# Mutating an antibody Fv against a DUF4160 protein

The target is a DUF4160 domain-containing protein from Alphaproteobacteria.

Target (residues unprefixed): MPRLHRLSATEIAMFFADHNPPHFHVLGREGAAQVRIDTLEVIASSGRIDLREGLDWAAENRPLLERKWAEYSGEGQ

Starting Fv (heavy chain H: and light chain L:, each numbered sequentially): VH: QVHLQQSGAELMKPGASVKISCKASGYNFSIGVIEWVKQRPGHGLEWIGDILIFAGDINYNENFKGKATFTADSSSNTAYMQLSSLTSEDSAVYYCARLDLFDEGGADYWGQGTLVTVSA VL: DIVMTQSPSSLTVTAGEKVTMSCKSSQSLLYSDDGENYLTWYQQIPGQPPKLLIYWASTRYSGVPDRFTGSGSGTDFTLTINSVQAEDLAVYYCQNYYRGPKTFGAGTKLELK

Backbone model:
Amino acid sequence: MPRLHRLSATEIAMFFADHNPPHFHVLGREGAAQVRIDTLEVIASSGRIDLREGLDWAAENRPLLERKWAEYSGEGQ
Amino acid sequence: QVHLQQSGAELMKPGASVKISCKASGYNFSIGVIEWVKQRPGHGLEWIGDILIFAGDINYNENFKGKATFTADSSSNTAYMQLSSLTSEDSAVYYCARLDLFDEGGADYWGQGTLVTVSA
Amino acid sequence: DIVMTQSPSSLTVTAGEKVTMSCKSSQSLLYSDDGENYLTWYQQIPGQPPKLLIYWASTRYSGVPDRFTGSGSGTDFTLTINSVQAEDLAVYYCQNYYRGPKTFGAGTKLELK
Repeated sequence: MPRLHRLSATEIAMFFADHNPPHFHVLGREGAAQVRIDTLEVIASSGRIDLREGLDWAAENRPLLERKWAEYSGEGQ
Repeated sequence: QVHLQQSGAELMKPGASVKISCKASGYNFSIGVIEWVKQRPGHGLEWIGDILIFAGDINYNENFKGKATFTADSSSNTAYMQLSSLTSEDSAVYYCARLDLFDEGGADYWGQGTLVTVSA
Repeated sequence: DIVMTQSPSSLTVTAGEKVTMSCKSSQSLLYSDDGENYLTWYQQIPGQPPKLLIYWASTRYSGVPDRFTGSGSGTDFTLTINSVQAEDLAVYYCQNYYRGPKTFGAGTKLELK
């Protein structure tokens, strides 16, 4: 799963060829979350994860997330 | 120590269903991925699909849609694969494997395999 | 789907020899944004599950001996064992970790004389 951005304690990542509503992941050592790109709502989470830095970054970088989703969800380029 | 323990061998009749378990220990199961792989003698390895445990996100190989169904129980650290409408083509060893989300690039721990034999 | 083609299907060598085996993908596995090739090598010893050897085409997994070297980029990849040991008797598989179903090659069987 490609890493899109590295933050202080977490990373922003996205799967290739994912079929769910457009989303990304915030990955931490003790937890993880799945977040919708369009609303920044948390779809699912587990463990201990501080989402503040990741959600702040995503709010400022939504066009990048949308472009990466389109690129990763497209069939074999 | 990371360990994946699979359920035992199954002898099945055509048309039946079987559910294979994969019990994980030694890591945070909930933030991991479990991949499922089929190995028939003489046919090598075939990727069935994967599940991101905490999100319930599932990707199936198109060839296994309708054949395989993935579930997981985070409270018991166990992933499951059900195979439906069994035929002789489903006779194989089935593996579960872990993908570490932080050290991505491949499945680093594998279960011991579960032999499924489908006979008339 | 990305087709993974391995050659040769089998090799017979003497311990201590250098061996190479090929894995070719029908599409590039190079992701331009991070510069990584999403190609993985596994070793499967008879009667055992597969073991991770190499990921990102050339990165050795923890504990894998230095004699195993992955190389290549794009569509052409090579696994090299610089001095084959008795314990290296196995089938070696490459796998696409880039896009679509994570397809495997058919494997290269390594046998020792």

All structures and outcomes here are computational predictions, not measurements.

## Mutant 1

H:Ser30 grazes the target's Ser46, and L:Tyr98 rests on Phe16. H:S30A + L:Y98F would impair recognition of the target. True?

Prediction: Not true; recognition stays steady, and the starting design is kept. Both contacts persist, suggesting that neither hydroxyl contributes much.

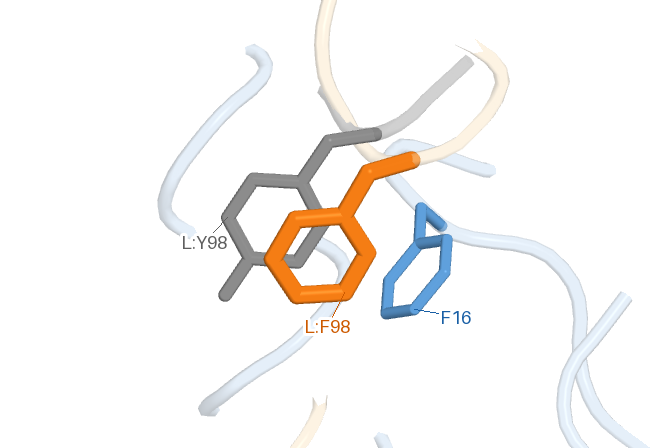
L:Y98F beside Phe16, with the old side chain gray, the new one orange and the target blue. Only one of the repeated predictions is pictured each time, with dashes for its possible hydrogen bonds; the text goes by what most predictions agree on, which may be fewer bonds.

## Mutant 2

H:Glu104 touches Met1, hydrogen-bonds to its backbone and forms a salt bridge with Arg3; L:Gly100 brushes Ala17. Is complex formation favored or disfavored by H:E104D + L:G100A?

Prediction: Favored, and both mutations carry forward. The shorter H:Asp104 keeps the same interactions, while L:Ala100 makes no lasting contact. H:Asp57 gains a hydrogen bond to His19, and H:Ile31 leaves Ala32. Reduced flexibility may help, but neither mutation can be credited alone.

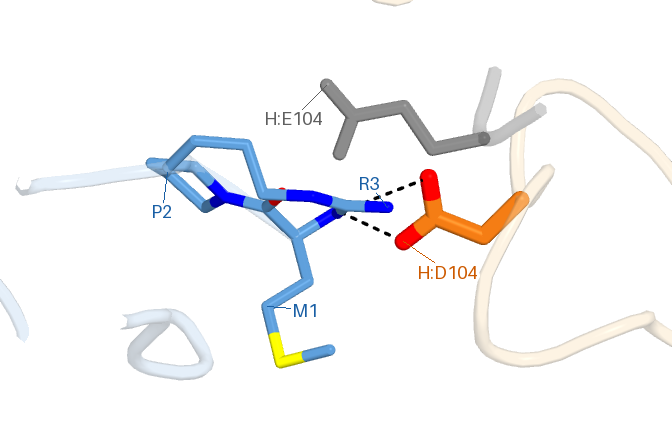
H:E104D with target Met1, Pro2 and Arg3.

## Mutant 3

H:Ile31 lies against Glu30, Gly31 and Ser46, and H:Asp104 holds Met1 and Arg3. L:Tyr31 contacts Pro2, Phe16 and Tyr72, hydrogen-bonding to Lys68 and Tyr72. Is the Fv a worse binder after H:I31L + H:D104M + L:Y31G than the best design so far?

Prediction: No, it binds better, and all three are kept. H:Leu31 retains its neighbors, H:Met104 touches only Met1, and L:Gly31 disengages. The Fv shifts, bringing H:Asp50 onto Phe15, H:Leu52 onto Met1 and H:Phe54 onto His25, while H:Asp57 leaves His19 and H:Leu101 leaves Met1. The new fit may outweigh the losses.

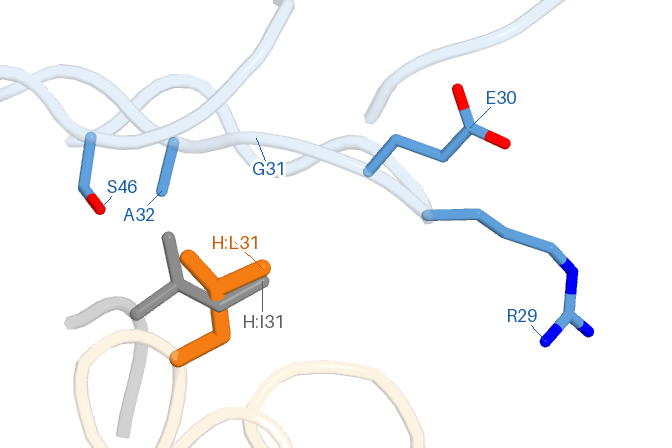
H:I31L with target Glu30, Gly31 and Ser46.

## Mutant 4

L:Gly31 has no stable partner on the target. Say we engineer in L:G31N. Gain, loss, or no real change in binding?

Prediction: Gain, making this the best design so far. L:Asn31 hydrogen-bonds to the Arg3 backbone, and H:Phe102 reaches Glu11. The small amide seems to suit this stretch of main chain, even though L:Ser32 loses its hydrogen bond to Lys68 and L:Glu36 its salt bridge to Arg3.

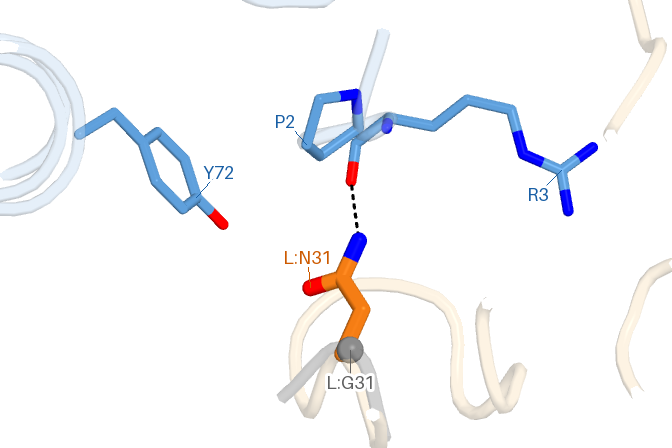
L:G31N with target Pro2, Arg3 and Tyr72.

## Mutant 5

H:Asp103 forms salt bridges with Arg3 and Arg6, and a backbone hydrogen bond with the like-charged Glu11. H:D103V would impair recognition. True?

Prediction: True, so aspartate stays. Valine finds no partner, and H:Phe102 slips off Glu11 and Leu27. Attraction to the arginines probably outweighs any repulsion from Glu11.

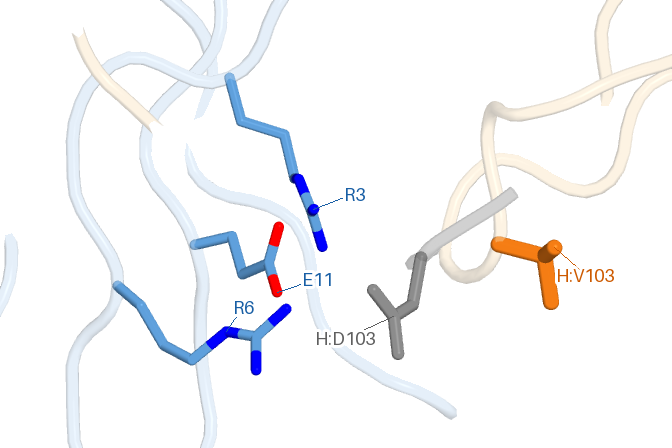
H:D103V with target Arg3, Arg6 and Glu11.

## Mutant 6

L:Ser32 skims Lys68, and L:Glu36 skims Arg3. L:Tyr38 leans on Pro2 and hydrogen-bonds to the Arg3 backbone. Does L:S32Y + L:E36D + L:Y38L favor or disfavor complex formation?

Prediction: Formation is disfavored, and the set is dropped. L:Tyr32 makes no firm contact, while L:Asp36 pairs with Arg3 and H:Asp103 with Arg29. L:Leu38 keeps Pro2 but lacks the hydrogen bond, and L:Tyr98 loses Pro2. The new salt bridges may not make up for a looser fit there.

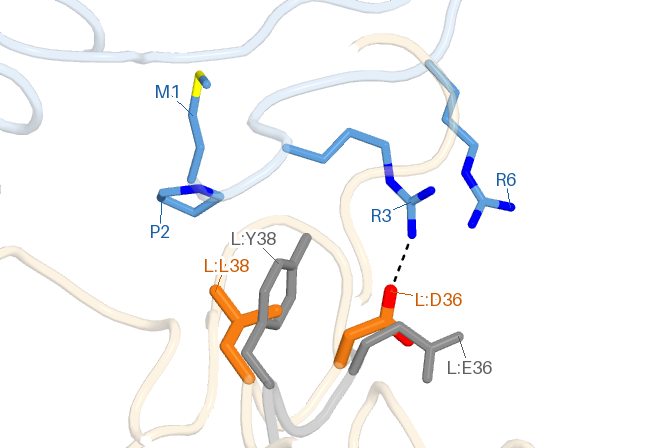
L:Y38L + L:E36D with target Pro2, Arg3 and Arg6.

## Mutant 7

L:Y38N alone replaces the ring beside Pro2 and Arg3 with a short amide. Is this a worse binder than the best design so far?

Prediction: Yes, it binds worse and is set aside. L:Asn38 only grazes Met1, and H:Phe102 loses Glu11. Asparagine can form hydrogen bonds but seems too short to reach tyrosine's partners.

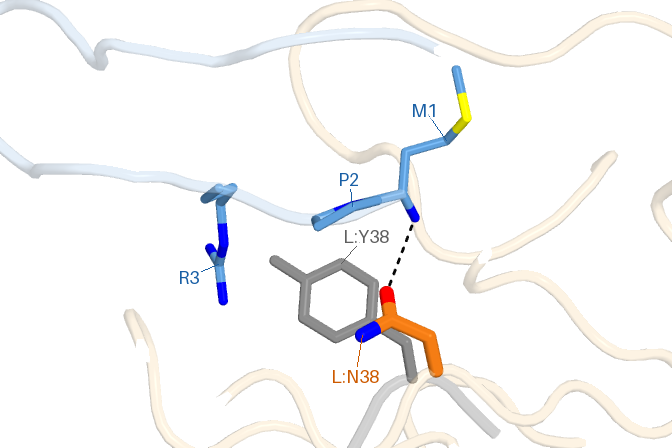
L:Y38N with target Met1, Pro2 and Arg3.

## Mutant 8

Say L:Y38W puts an indole where tyrosine meets Pro2 and the Arg3 backbone. Gain, loss, or no real change in binding?

Prediction: No real change, so tyrosine remains. L:Trp38 lies against Pro2 and Arg3 without the hydrogen bond, suggesting that a broad aromatic surface can stand in for it.

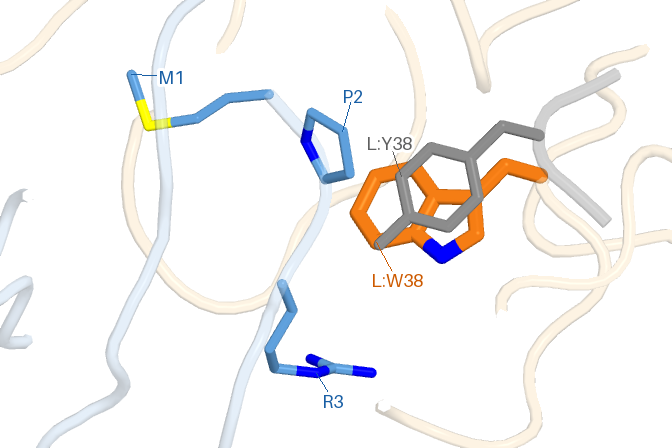
L:Y38W with target Met1, Pro2 and Arg3.

## Mutant 9

H:Phe102 nestles among Thr10, Glu11, Leu27, Gly28 and Arg29. H:F102W would impair recognition. True?

Prediction: Not true; recognition holds steady, and phenylalanine is retained. Tryptophan covers the same patch except Thr10, so its extra bulk appears tolerated but unrewarded.

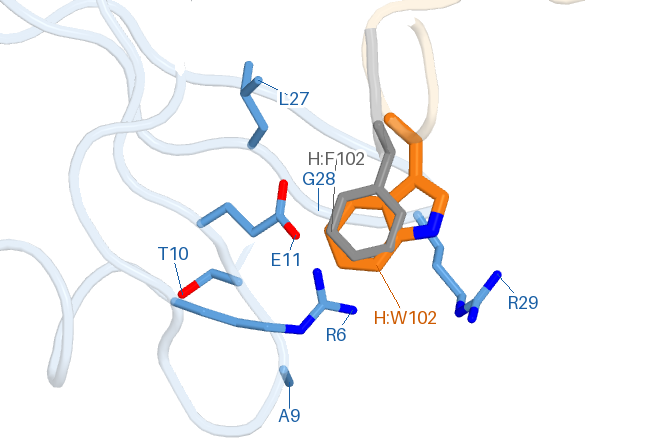
H:F102W with target Thr10, Glu11, Leu27, Gly28 and Arg29.

## Mutant 10

H:Leu31 touches Glu30, Gly31, Ala32 and Ser46. H:Asp57 meets Phe15 and hydrogen-bonds to His23 and Gln34, while H:Phe102 covers the Leu27 patch. Is complex formation favored or disfavored by H:L31Y + H:D57Q + H:F102H?

Prediction: Strongly disfavored, and none is kept. Hydrogen bonds appear from H:Tyr31 to the Glu30 and Gly47 backbones, from H:Gln57 to Asn20 and the Phe15 backbone, and from H:His102 to the Gly28 and Arg29 backbones. However, histidine gives up Thr10, Glu11 and Leu27, H:Leu52 leaves Met1, and L:Arg99 leaves Tyr72. Polar groups must shed water to pair up, so the new bonds may not repay the lost packing.

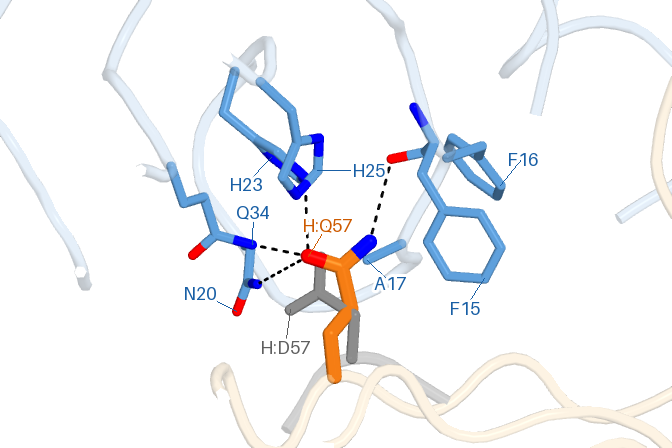
H:D57Q with target Phe15, Asn20, His23 and Gln34.

## Mutant 11

L:Asp33 touches Leu4 and forms a salt bridge with Lys68; L:Asp34 forms one with Arg3. Does L:D33S + L:D34N make a worse binder than the best design so far?

Prediction: Yes, far worse, so both aspartates stay. L:Ser33 keeps Leu4 and L:Asn34 brushes Arg3, but the salt bridges vanish. H:Phe102 also loses Glu11, and L:Arg99 loses Tyr72. This loop probably needs negative charge, though the contribution of each acid is unresolved.

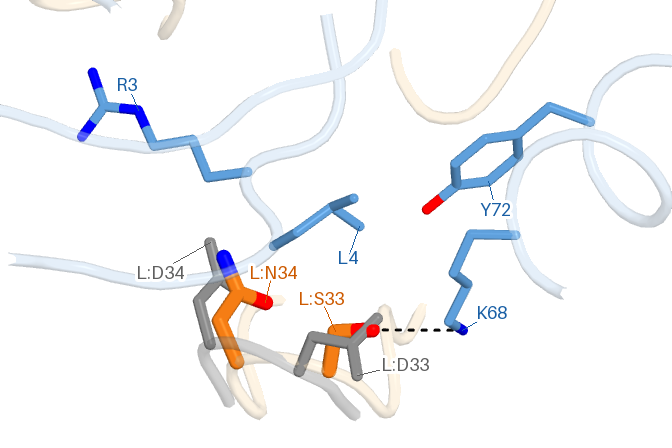
L:D33S + L:D34N with target Arg3, Leu4 and Lys68.

## Mutant 12

H:Leu31 sits by Glu30, Gly31, Ala32 and Ser46, H:Leu52 contacts Met1, Phe15 and His25, and H:Ile58 skims Phe15. Say we introduce H:L31D + H:L52F + H:I58L. Gain, loss, or no real change in binding?

Prediction: Loss, and the set is discarded. H:Asp31 hydrogen-bonds to Ser46 but releases Glu30 and Ala32, while H:Leu58 stays peripheral. H:Phe52 adds Leu27 as H:Phe54 loses His25. Crowding by the new ring or partial burial of the new charge could be responsible.

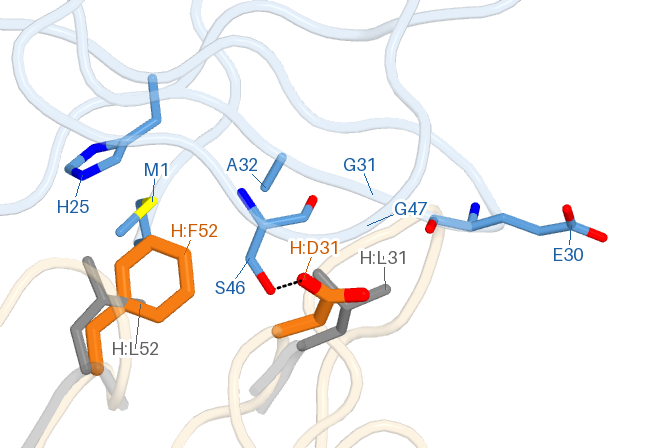
H:L31D + H:L52F with target Met1, His25, Gly31 and Ser46.

## Mutant 13

L:Y38S keeps a hydroxyl at the position where tyrosine engages Pro2 and Arg3. It would impair recognition. True?

Prediction: True, and severely, so serine is rejected. It makes no sustained contact, and L:Tyr98 loses Pro2, L:Arg99 loses Tyr72 and H:Phe102 loses Glu11. A hydroxyl seems of little use without the ring's reach.

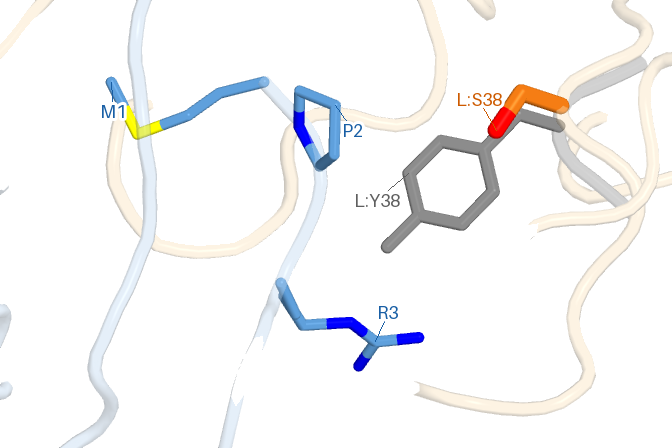
L:Y38S with target Met1, Pro2 and Arg3.

## Mutant 14

L:Y38A puts a methyl side chain in place of the same tyrosine beside Pro2 and Arg3. Is complex formation favored or disfavored?

Prediction: Strongly disfavored, and tyrosine stays. Alanine falls short of the target, while L:Tyr98 again loses Pro2 and H:Phe102 loses Glu11. Bulk here likely supports other contacts as well as making its own.

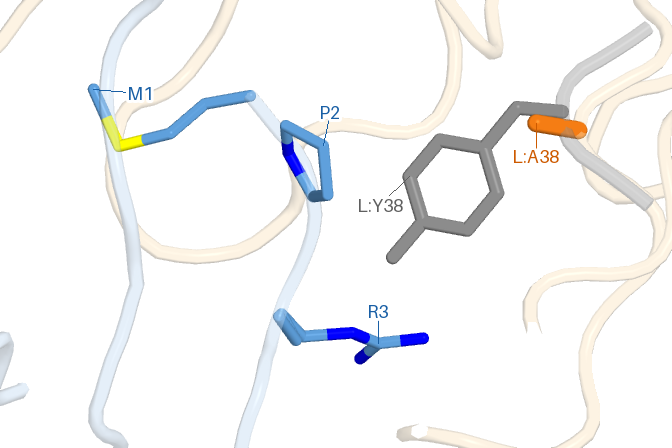
L:Y38A with target Met1, Pro2 and Arg3.

## Mutant 15

H:Phe102 covers the patch around Leu27, and L:Asp33 touches Leu4 and pairs with Lys68. After H:F102V + L:D33I, is the Fv a worse binder than the best design so far?

Prediction: Yes, it binds worse, and neither is adopted. H:Val102 only brushes Glu11, Gly28 and Arg29. L:Ile33 touches Leu4 and Lys68 but cannot form a salt bridge. Losing the ring, the charge or both probably outweighs a new hydrogen bond from L:Tyr98 to Glu71.

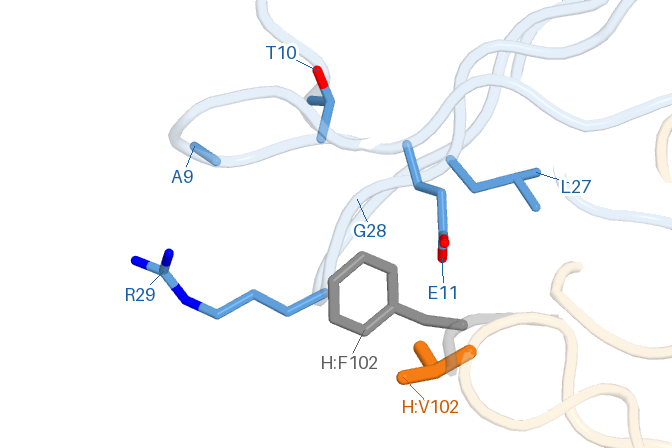
H:F102V with target Glu11, Leu27, Gly28 and Arg29.

## Mutant 16

H:Asp50 rests against Phe15, and L:Asn31 hydrogen-bonds to the Arg3 backbone. Say we make H:D50H + L:N31A. Gain, loss, or no real change in binding?

Prediction: Loss, so the pair is dropped. H:His50 trades Phe15 for Met1 and Phe16, bonding to the Phe16 backbone as H:Asn59 stops doing so. L:Ala31 touches Pro2 but lacks the Arg3 bond. These losses may matter more than the contacts gained, which include a salt bridge from L:Glu36 to Arg3.

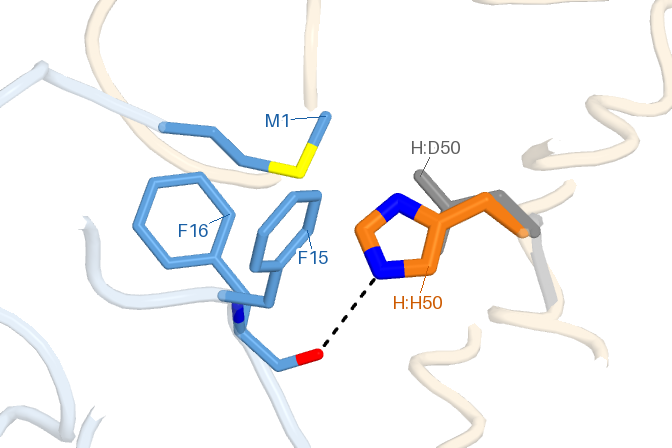
H:D50H with target Met1, Phe15 and Phe16.

## Mutant 17

H:Leu52 sits among Met1, Phe15 and His25. H:L52Q would impair recognition. True?

Prediction: True, and leucine stays. Glutamine keeps Phe15 and His25 and hydrogen-bonds to the latter, but loses Met1. A polar amide probably suits this largely nonpolar spot less well.

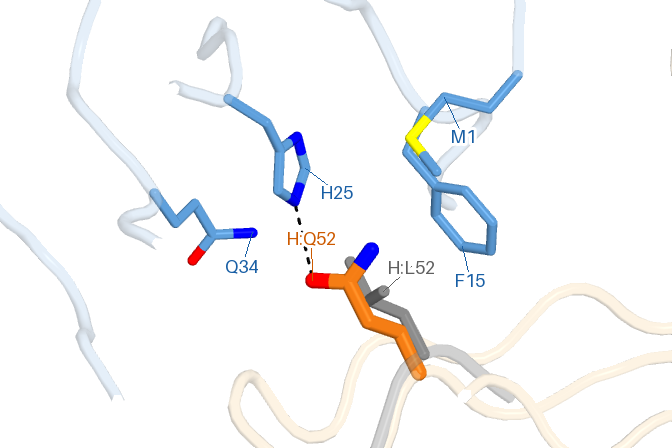
H:L52Q with target Met1, Phe15 and His25.

## Which design comes out on top?

Mutant 4 is the overall best, carrying H:I31L + H:E104M + L:Y31N + L:G100A relative to the start. It is predicted to bind far better than the starting Fv, and its interface is modelled with confidence.

Final sequence: VH: QVHLQQSGAELMKPGASVKISCKASGYNFSLGVIEWVKQRPGHGLEWIGDILIFAGDINYNENFKGKATFTADSSSNTAYMQLSSLTSEDSAVYYCARLDLFDMGGADYWGQGTLVTVSA VL: DIVMTQSPSSLTVTAGEKVTMSCKSSQSLLNSDDGENYLTWYQQIPGQPPKLLIYWASTRYSGVPDRFTGSGSGTDFTLTINSVQAEDLAVYYCQNYYRAPKTFGAGTKLELK

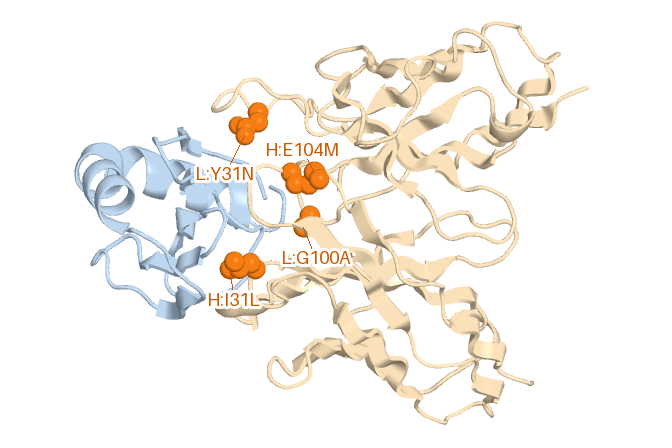
The final complex, with the target pale blue, the binder pale orange and the changed side chains as orange spheres.

## What does this target want from a binder?

Around the target's N-terminus, the predictions favor a large aromatic at L:38, either tyrosine or tryptophan, and asparagine over glycine at L:31 to bond with the Arg3 backbone. They also favor acids facing the basic residues: H:Asp103 for Arg3 and Arg6, and the L:Asp33 and L:Asp34 pair for Lys68 and Arg3.

Elsewhere they favor nonpolar packing, with leucine at H:52 against Met1, Phe15 and His25, and phenylalanine or tryptophan at H:102 over Leu27, although smaller residues at H:102 appear only alongside other mutations. H:Phe54, never mutated, spans the strands around Ala33 and Ser45, while H:Asp57 bonds to His23 and Gln34.

The predictions argue against small side chains at L:38, neutralizing the acids that form these salt bridges, and trading nonpolar packing for extra hydrogen bonds.